# Fitting a helical minibinder to acylphosphatase

How can one small protein satisfy exposed backbone, aromatic rings and positive charges all at once? That is the problem posed by this site on Weissella acylphosphatase. A glycine-rich loop offers polar main-chain groups, with tyrosines, a phenylalanine and arginines nearby.

The target: MIAKKVIVRGRVQGVGFRYFTKQLADKLGVTGVVWNASDGSVRIEAQADETVMTDFVNGVKVSPSPYGRVDSVESEIIPVDESRRVFKAI

Our starting binder, of 94 residues: MSLKEIQRESLIKMVREFLERNGLSGALSDKKIEELVKAGMVVQKTAVAEAEENGWTEEQLIKKLSENAQKLFKEAGASDISTDKIYEYLKEIL

Modelled complex:
């Protein structure tokens, strides 16, 4: 089990990025949260085992949304929050 | 399952949720919904490319996506769905 904070930049707001990220996360079994930040980025906190996390981040890099364009992805390891049981778009 | 397939299934779910929210759960068969989503992936990708090329605002893009979706619903046999209701849903979701 690993947790990551992910910052996604590009055409990522207004194109359903949060919705499609939740669909991807639910399909892969990722818990966490995704939200729009005021700087135009999409922020994600995700938790999964390492193999699932790799698949999730790769999907984010290509864009979960068919309408989005991902220009950059930054990630860092964060502490696991054991209370997280679902993936939420907020 | 590939990312493209996940995207397609996600769009099918989105269409079903929209129809259910508006009391239209039986308006389209599963096959019609799948056909609508397949056609929509092509049409909406073209709209996004046009938005990027022409510097559209988010509102302008969502309006175009909604107009395209209304035409697709009409072609699939669900002609009573207003563009305004589609716009409100997409603005909330997208």
């Amino acid at each position: 089990m690993i947790a990551k904070k992910v910052i996604v930049r590009g055409r990522v707001q207004g194109v359903g990025f949060r919705y499609f990220t939740k669909q991807l996360a639910d399909k892969l079994g990722v818990t966490g949260v995704v939200w729009n930040a005021s700087d135009g980025s999409v922020r994600i906190e995700a938790q999964a085992d390492e193999t699932v996390m790799t698949d999730f981040v790769n999907g984010v890099k290509v864009s979960p949304s068919p309408y989005g364009r991902v220009d950059s992805v930054e990630s860092e390891i964060i502490p696991v929050d054991e209370s997280r049981r679902v993936f939420k778009a907020i | 399952m590939s990312l493209k397939e996940i995207q397609r299934e996600s769009l099918i779910k989105m269409v079903r949720e929209f129809l259910e929210r508006n009391g239209l759960s039986g308006a389209l068969s599963d096959k019609k919904i799948e056909e609508l989503v397949k056609a929509g992936m092509v049409v909406q990708k073209t709209a996004v490319a046009e938005a990027e090329e022409n510097g559209w605002t988010e509102e302008q893009l969502i309006k175009k996506l909604s107009e395209n979706a209304q035409k697709l619903f009409k072609e699939a046999g669900a002609s009573d769905i207003s563009t305004d209701k589609i716009y409100e849903y997409l603005k909330e979701i997208l």

All the structures and outcomes here come from computation, and none from experiment. We compare each mutant with the running best, initially the starting binder.

## Around the glycine-rich loop

We begin with Ala51→Leu/Glu58→Gln. Binder Ala51 grazes target Arg11, and Glu58 rests against target Gly14. Predicted binding is about the same, so we keep the starting design. Leu51 finds no lasting partner, while Gln58 keeps the glycine contact, which apparently needs no charge.

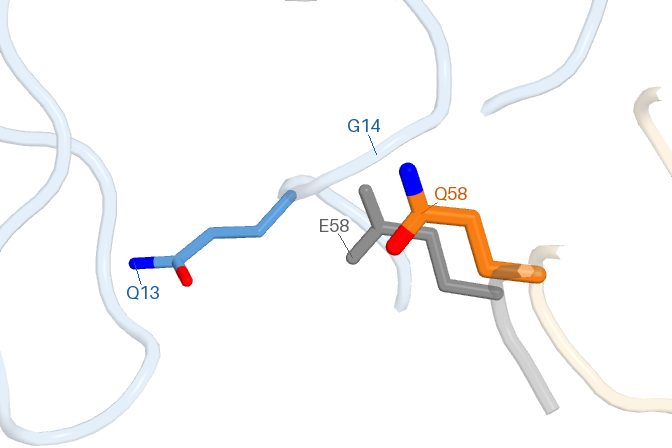
Glu58→Gln near target Gln13 and Gly14, with the old side chain gray, the new one orange and target residues blue. Dashes in these pictures mark polar contacts in a single prediction; the text follows the consensus of the predictions, so the two can differ.

Next comes Leu3→Thr/Met14→Ala/Glu58→Tyr. These binder residues touch, respectively, target Val62, the Tyr19 and Phe20 rings, and Gly14. The predicted effect is strongly negative. No reliable bound arrangement emerges. Shrinking two hydrophobic side chains may be responsible, but we cannot separate the replacements.

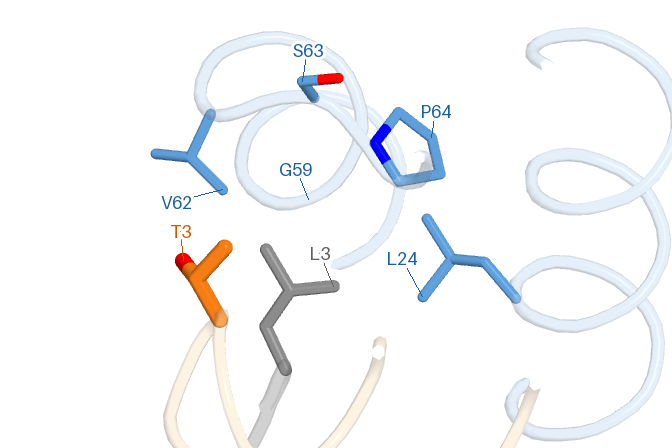
Leu3→Thr beside target Leu24, Gly59 and Val62.

Now consider Leu94→Gln, at the binder's C-terminus. The leucine lies against target Val15 and Gly16 and forms main-chain hydrogen bonds with Gly14 and Gly16. Predicted binding is much stronger, and this becomes the running best. The glutamine side chain hydrogen-bonds to the backbone of target Gly14, Val15 and Gly16, while its own backbone bonds to target Arg18 and Asn36. A polar tip probably satisfies this loop as a hydrocarbon cannot.

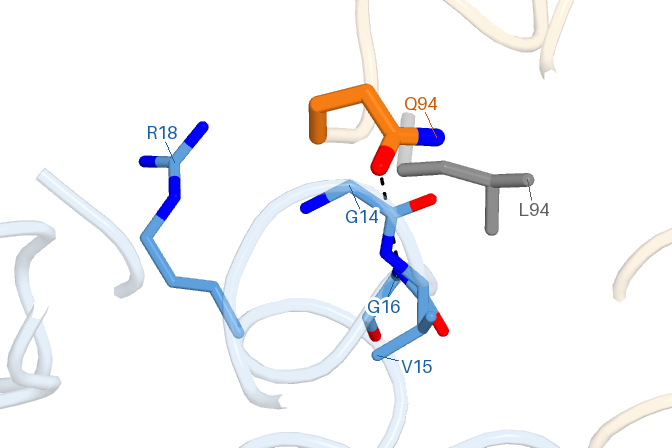
Leu94→Gln with target Gly14, Val15, Gly16 and Arg18.

Glu17→Asp/Glu58→Asp shortens two binder acids, the first hydrogen-bonded to target Tyr19, the second against target Gly14. The pair is predicted to be tolerated, without displacing the running best. Asp58 keeps its contact, but Asp17 scarcely reaches the tyrosine, suggesting that this bond is dispensable.

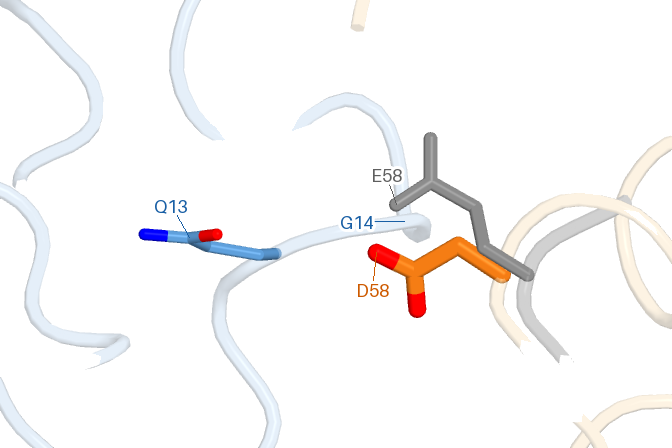
Glu58→Asp near target Gln13 and Gly14.

## The first helix and its neighbors

In Leu3→Phe/Glu52→Lys, the binder's leucine starts against target Gly59 and Val62, and its glutamate pairs with target Arg11 and Arg69. Predicted binding is weaker. Phe3 adds contacts with target Leu24 and Asn58, but Lys52 puts a positive charge beside Arg69. Trading salt bridges for repulsion is the likely cost.

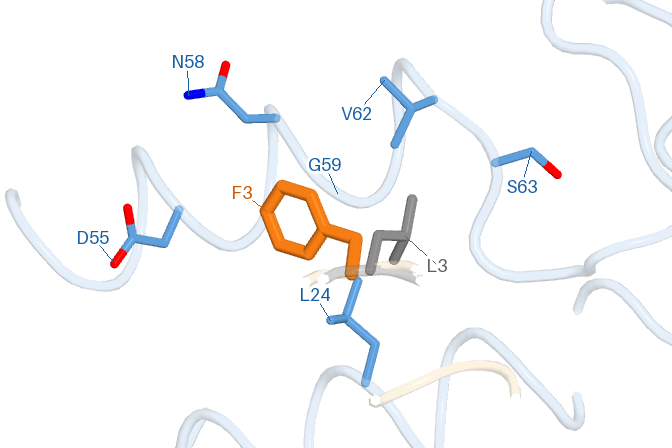
Leu3→Phe among target Leu24, Asn58, Gly59 and Val62.

What about Gln7→Met? This binder glutamine hydrogen-bonds to the backbone of target Ser63 and leans on Pro66. The replacement is predicted to be damaging. Methionine still touches the proline but loses the bond, so similar length seems no substitute for an amide.

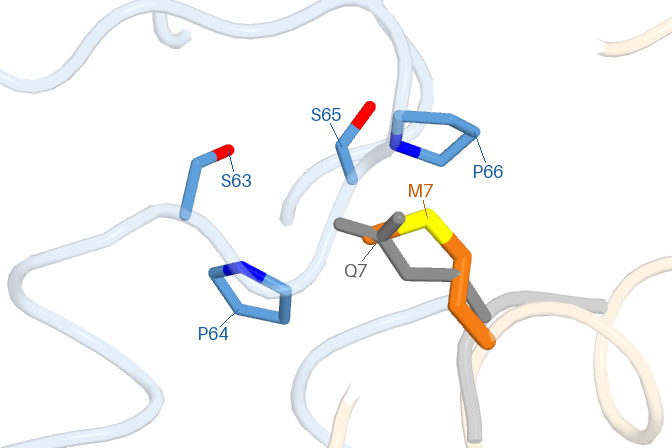
Gln7→Met along the target loop from Ser63 to Pro66.

## The aromatic surface and the binder's tail

Thr46→Lys/Ile93→Leu changes a binder threonine with no persistent target contact and an isoleucine against target Tyr19. The predicted effect is positive, and both replacements enter the running best. Leu93 stays on the tyrosine and Lys46 has no steady partner, while binder Lys45 gains contact with target Pro66. A subtle repositioning is plausible, though neither replacement can claim the credit.

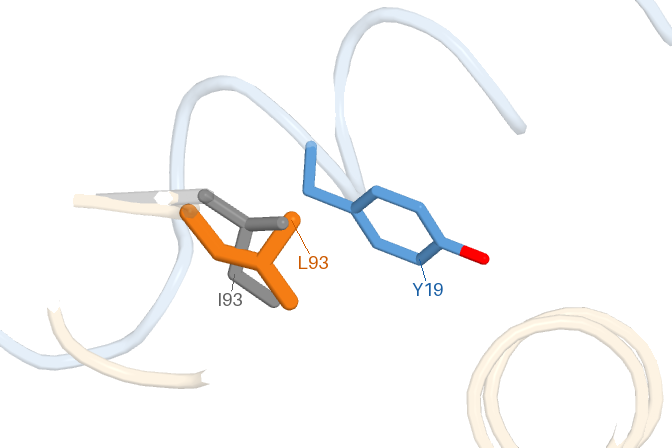
Ile93→Leu beside target Tyr19.

Take Met14→Phe/Glu52→Asp/Gln94→Ser. These binder positions engage target Tyr19 and Phe20, Arg69, and the glycine-rich loop, respectively. Here predicted binding is far weaker. Asp52 forms salt bridges with target Arg11 and Arg69, but Phe14 loses Phe20, and Ser94 lacks the side-chain bonds to the loop. Either loss could contribute.

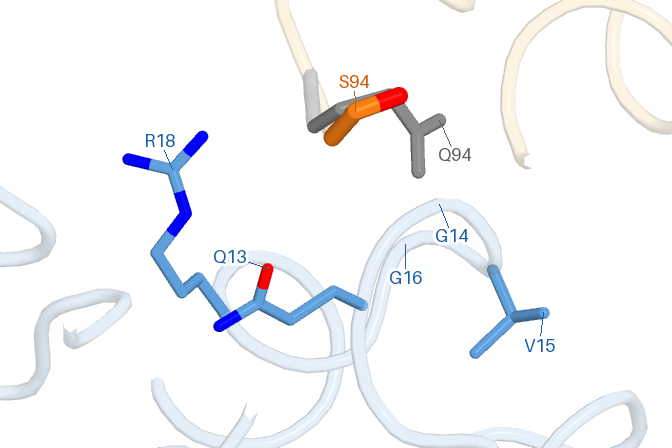
Gln94→Ser with target Gln13 through Gly16 and Arg18.

Met14→Phe/Lys85→Ile revisits the binder methionine on those two target rings, along with a lysine that has no steady target contact. The predicted effect is negative. Ile85 gains no partner, and Phe14 again loses target Phe20. A rigid ring may fit here less well than a flexible chain, although it is never tested alone.

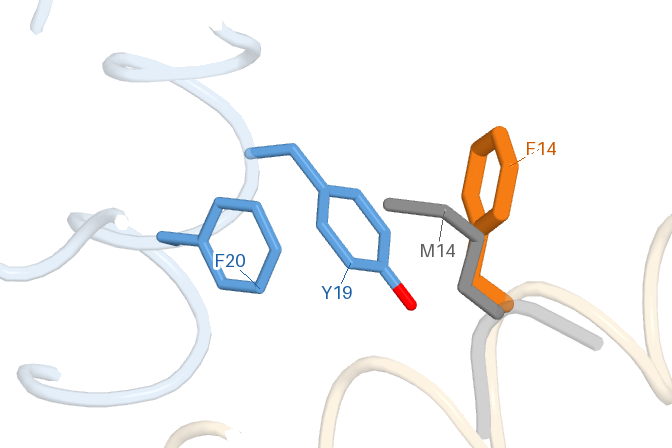
Met14→Phe beside target Tyr19 and Phe20.

We turn to Leu3→Met/Ser10→Ile/Leu90→Ile. Binder Leu3 touches target Gly59 and Val62, and Leu90 has no regular partner. Ser10 sits against target Phe20 and Gln23, its backbone bonded to Tyr19. Predicted binding weakens. Met3 keeps its contacts and Ile90 gains none, but Ile10 now presses on Tyr19, and the main chain at binder positions 10 and 14 no longer bonds to that ring. We might suspect crowding.

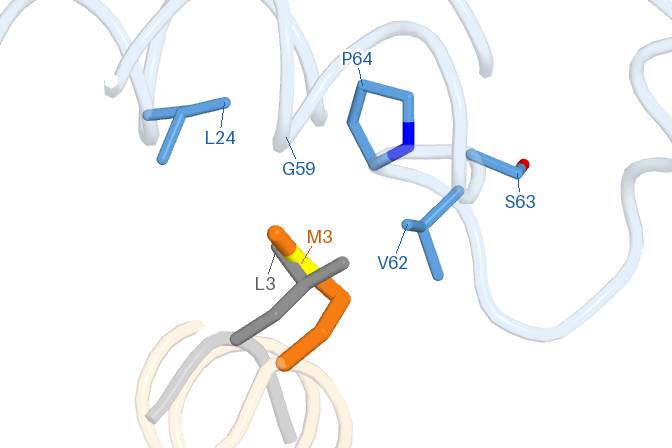
Leu3→Met near target Leu24, Gly59 and Val62.

Ser10→Ile alone isolates that binder position, beside target Tyr19, Phe20 and Gln23. It is predicted to be severely damaging. The same bonds vanish, and binder Met14 also leaves target Phe20. The branched side chain probably wedges the helix away. Why the triple mutant suffers less is unclear from the contacts.

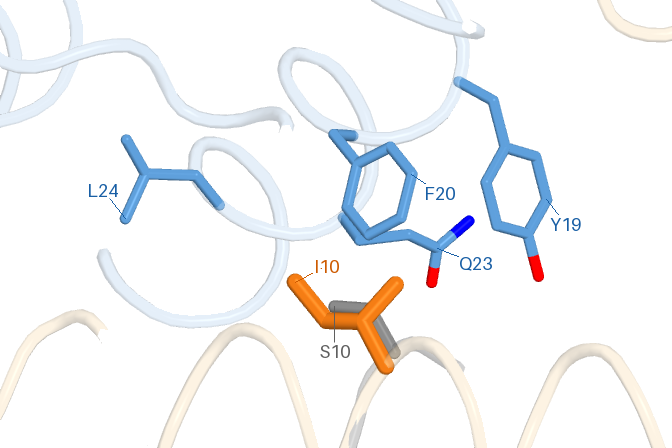
Ser10→Ile among target Tyr19, Phe20, Gln23 and Leu24.

Gln7→Ile/Gln94→Ser replaces the binder amides that bond to target backbone at Ser63 and in the glycine-rich loop. The predicted effect is negative. Ile7 touches target Pro64 and Pro66 without a hydrogen bond, echoing the methionine. Ser94 bonds to target Gly14 and Arg18 only, so lost polar contacts at either position may matter.

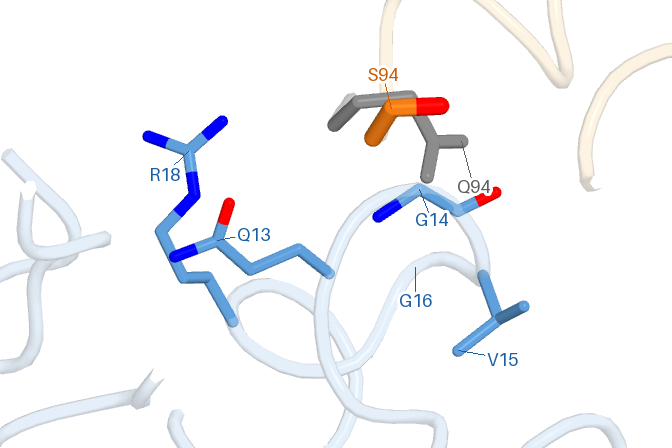
Gln94→Ser near target Gly14, Val15, Gly16 and Arg18.

With Gln94→Phe, an aromatic ring replaces the binder amide bonded to target Gly14, Val15 and Gly16. Predicted binding is weaker. Phenylalanine covers those same residues, but all this position's hydrogen bonds disappear. Covering the loop seems worth less than bonding to it.

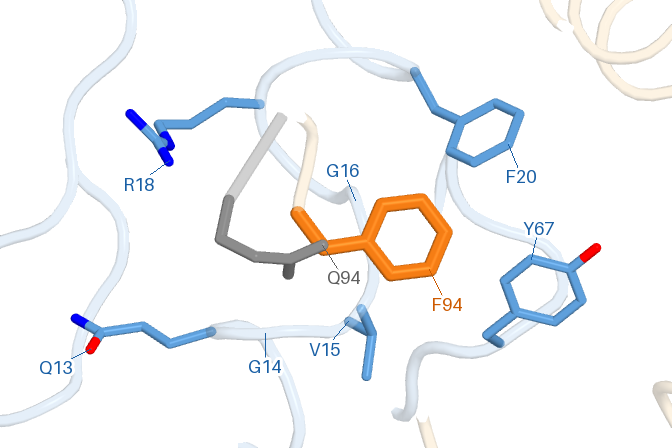
Gln94→Phe with the target's Gln13-to-Gly16 loop, Arg18, Phe20 and Tyr67.

## The rim and the Tyr67 side

Glu20→Ala/Lys38→Asp alters two binder residues with no sustained target contact. The predicted effect is neutral, and the running best stands. Neither new residue engages the target, which probably explains the indifference to charge.

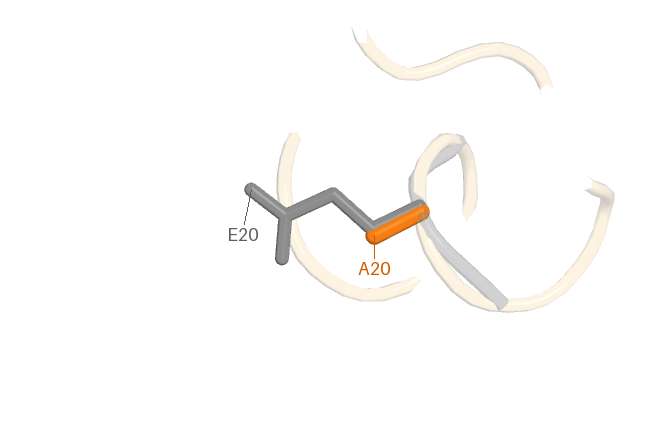
Glu20→Ala, with no target residue near enough to draw.

Val48→Lys concerns a binder valine that lies against target Arg11 and Tyr67. Predicted binding falls sharply. Lysine keeps Tyr67 and bonds to the backbone of target Gly68, but leaves Arg11, while binder Lys45 loses target Pro66 and Tyr67. A long cation is probably unwelcome so near the target's arginines.

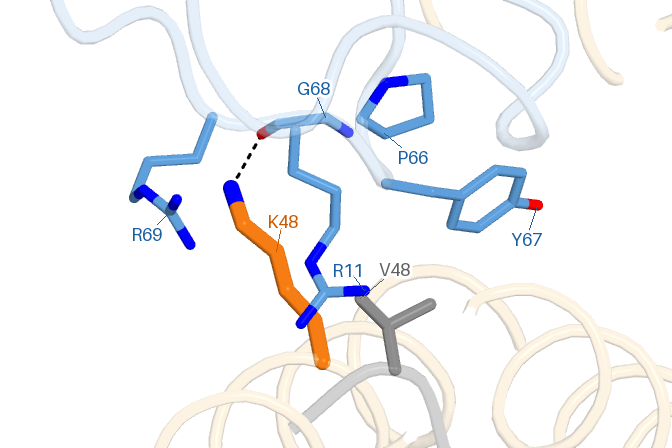
Val48→Lys among target Arg11, Tyr67, Gly68 and Arg69.

In Met1→Ile/Leu3→Phe, the binder methionine starts on target Lys27, and the leucine on target Gly59 and Val62. Predicted binding hardly changes, and neither replacement is kept. Ile1 shifts to target Asp55, and Phe3 again adds Leu24 and Asn58. This supports, without proving, the idea that Lys52 caused the earlier decline.

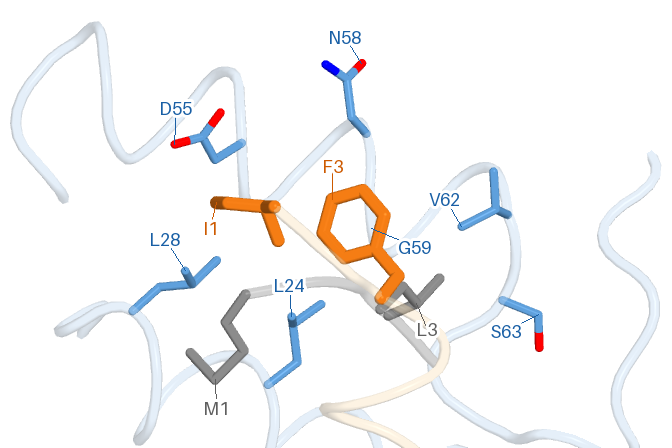
Leu3→Phe and Met1→Ile near target Leu24, Asp55, Asn58, Gly59 and Val62.

Now take Ile62→Met/Leu65→Val/Gln94→Ser. Binder Ile62 only brushes target Gly14, Leu65 has no steady partner, and Gln94 bonds to the glycine-rich loop. The combination is predicted to be advantageous and becomes the running best. Met62 reaches target Val15 and Tyr67, Val65 also meets Tyr67, and binder Trp56 and Glu58 engage target Arg11. Ser94 keeps bonds to target Gly14, Gly16, Arg18 and Asn36. The added packing may explain the gain, but no replacement is isolated, and Ser94 also appears in two mutants predicted to bind more weakly.

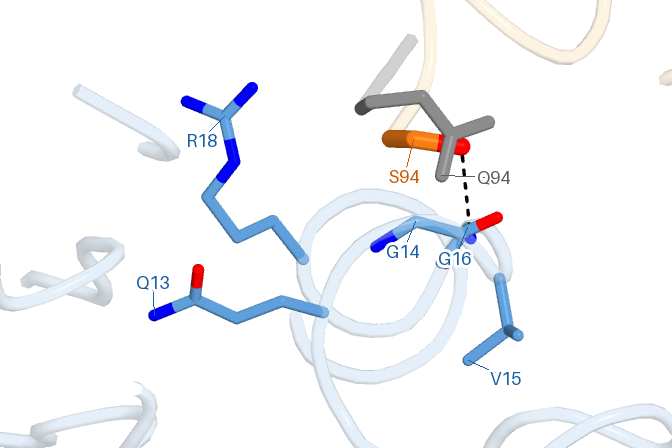
Gln94→Ser beside target Gly14, Val15, Gly16 and Arg18.

## The interface as a whole

The best design overall carries Thr46→Lys/Ile62→Met/Leu65→Val/Ile93→Leu/Leu94→Ser. Its predicted binding is far stronger than at the start, and its interface is modelled with confidence.

Its sequence: MSLKEIQRESLIKMVREFLERNGLSGALSDKKIEELVKAGMVVQKKAVAEAEENGWTEEQLMKKVSENAQKLFKEAGASDISTDKIYEYLKELS

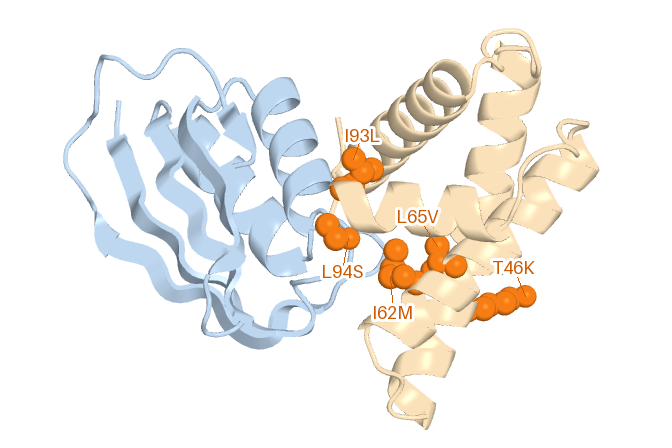
The final complex, with the target pale blue, the binder pale orange and side chains that differ from the start as orange spheres.

So what does this target want? The predictions favor polar side chains facing its exposed backbone: glutamine at binder position 7, and glutamine, or serine in the right company, at 94. They favor a small residue at binder position 10 and, less certainly, flexible methionine at 14, against target Tyr19 and Phe20. Nonpolar residues at binder positions 62 and 65 appear to suit target Tyr67, as leucine at 93 suits Tyr19. An acid at binder position 52 complements target Arg11 and Arg69.

The predictions argue against hydrophobic replacements at binder positions 7 and 94, branched bulk at 10, and lysine at 48 or, probably, 52. Extra contacts alone, as with phenylalanine at binder position 3, bring no evident predicted gain.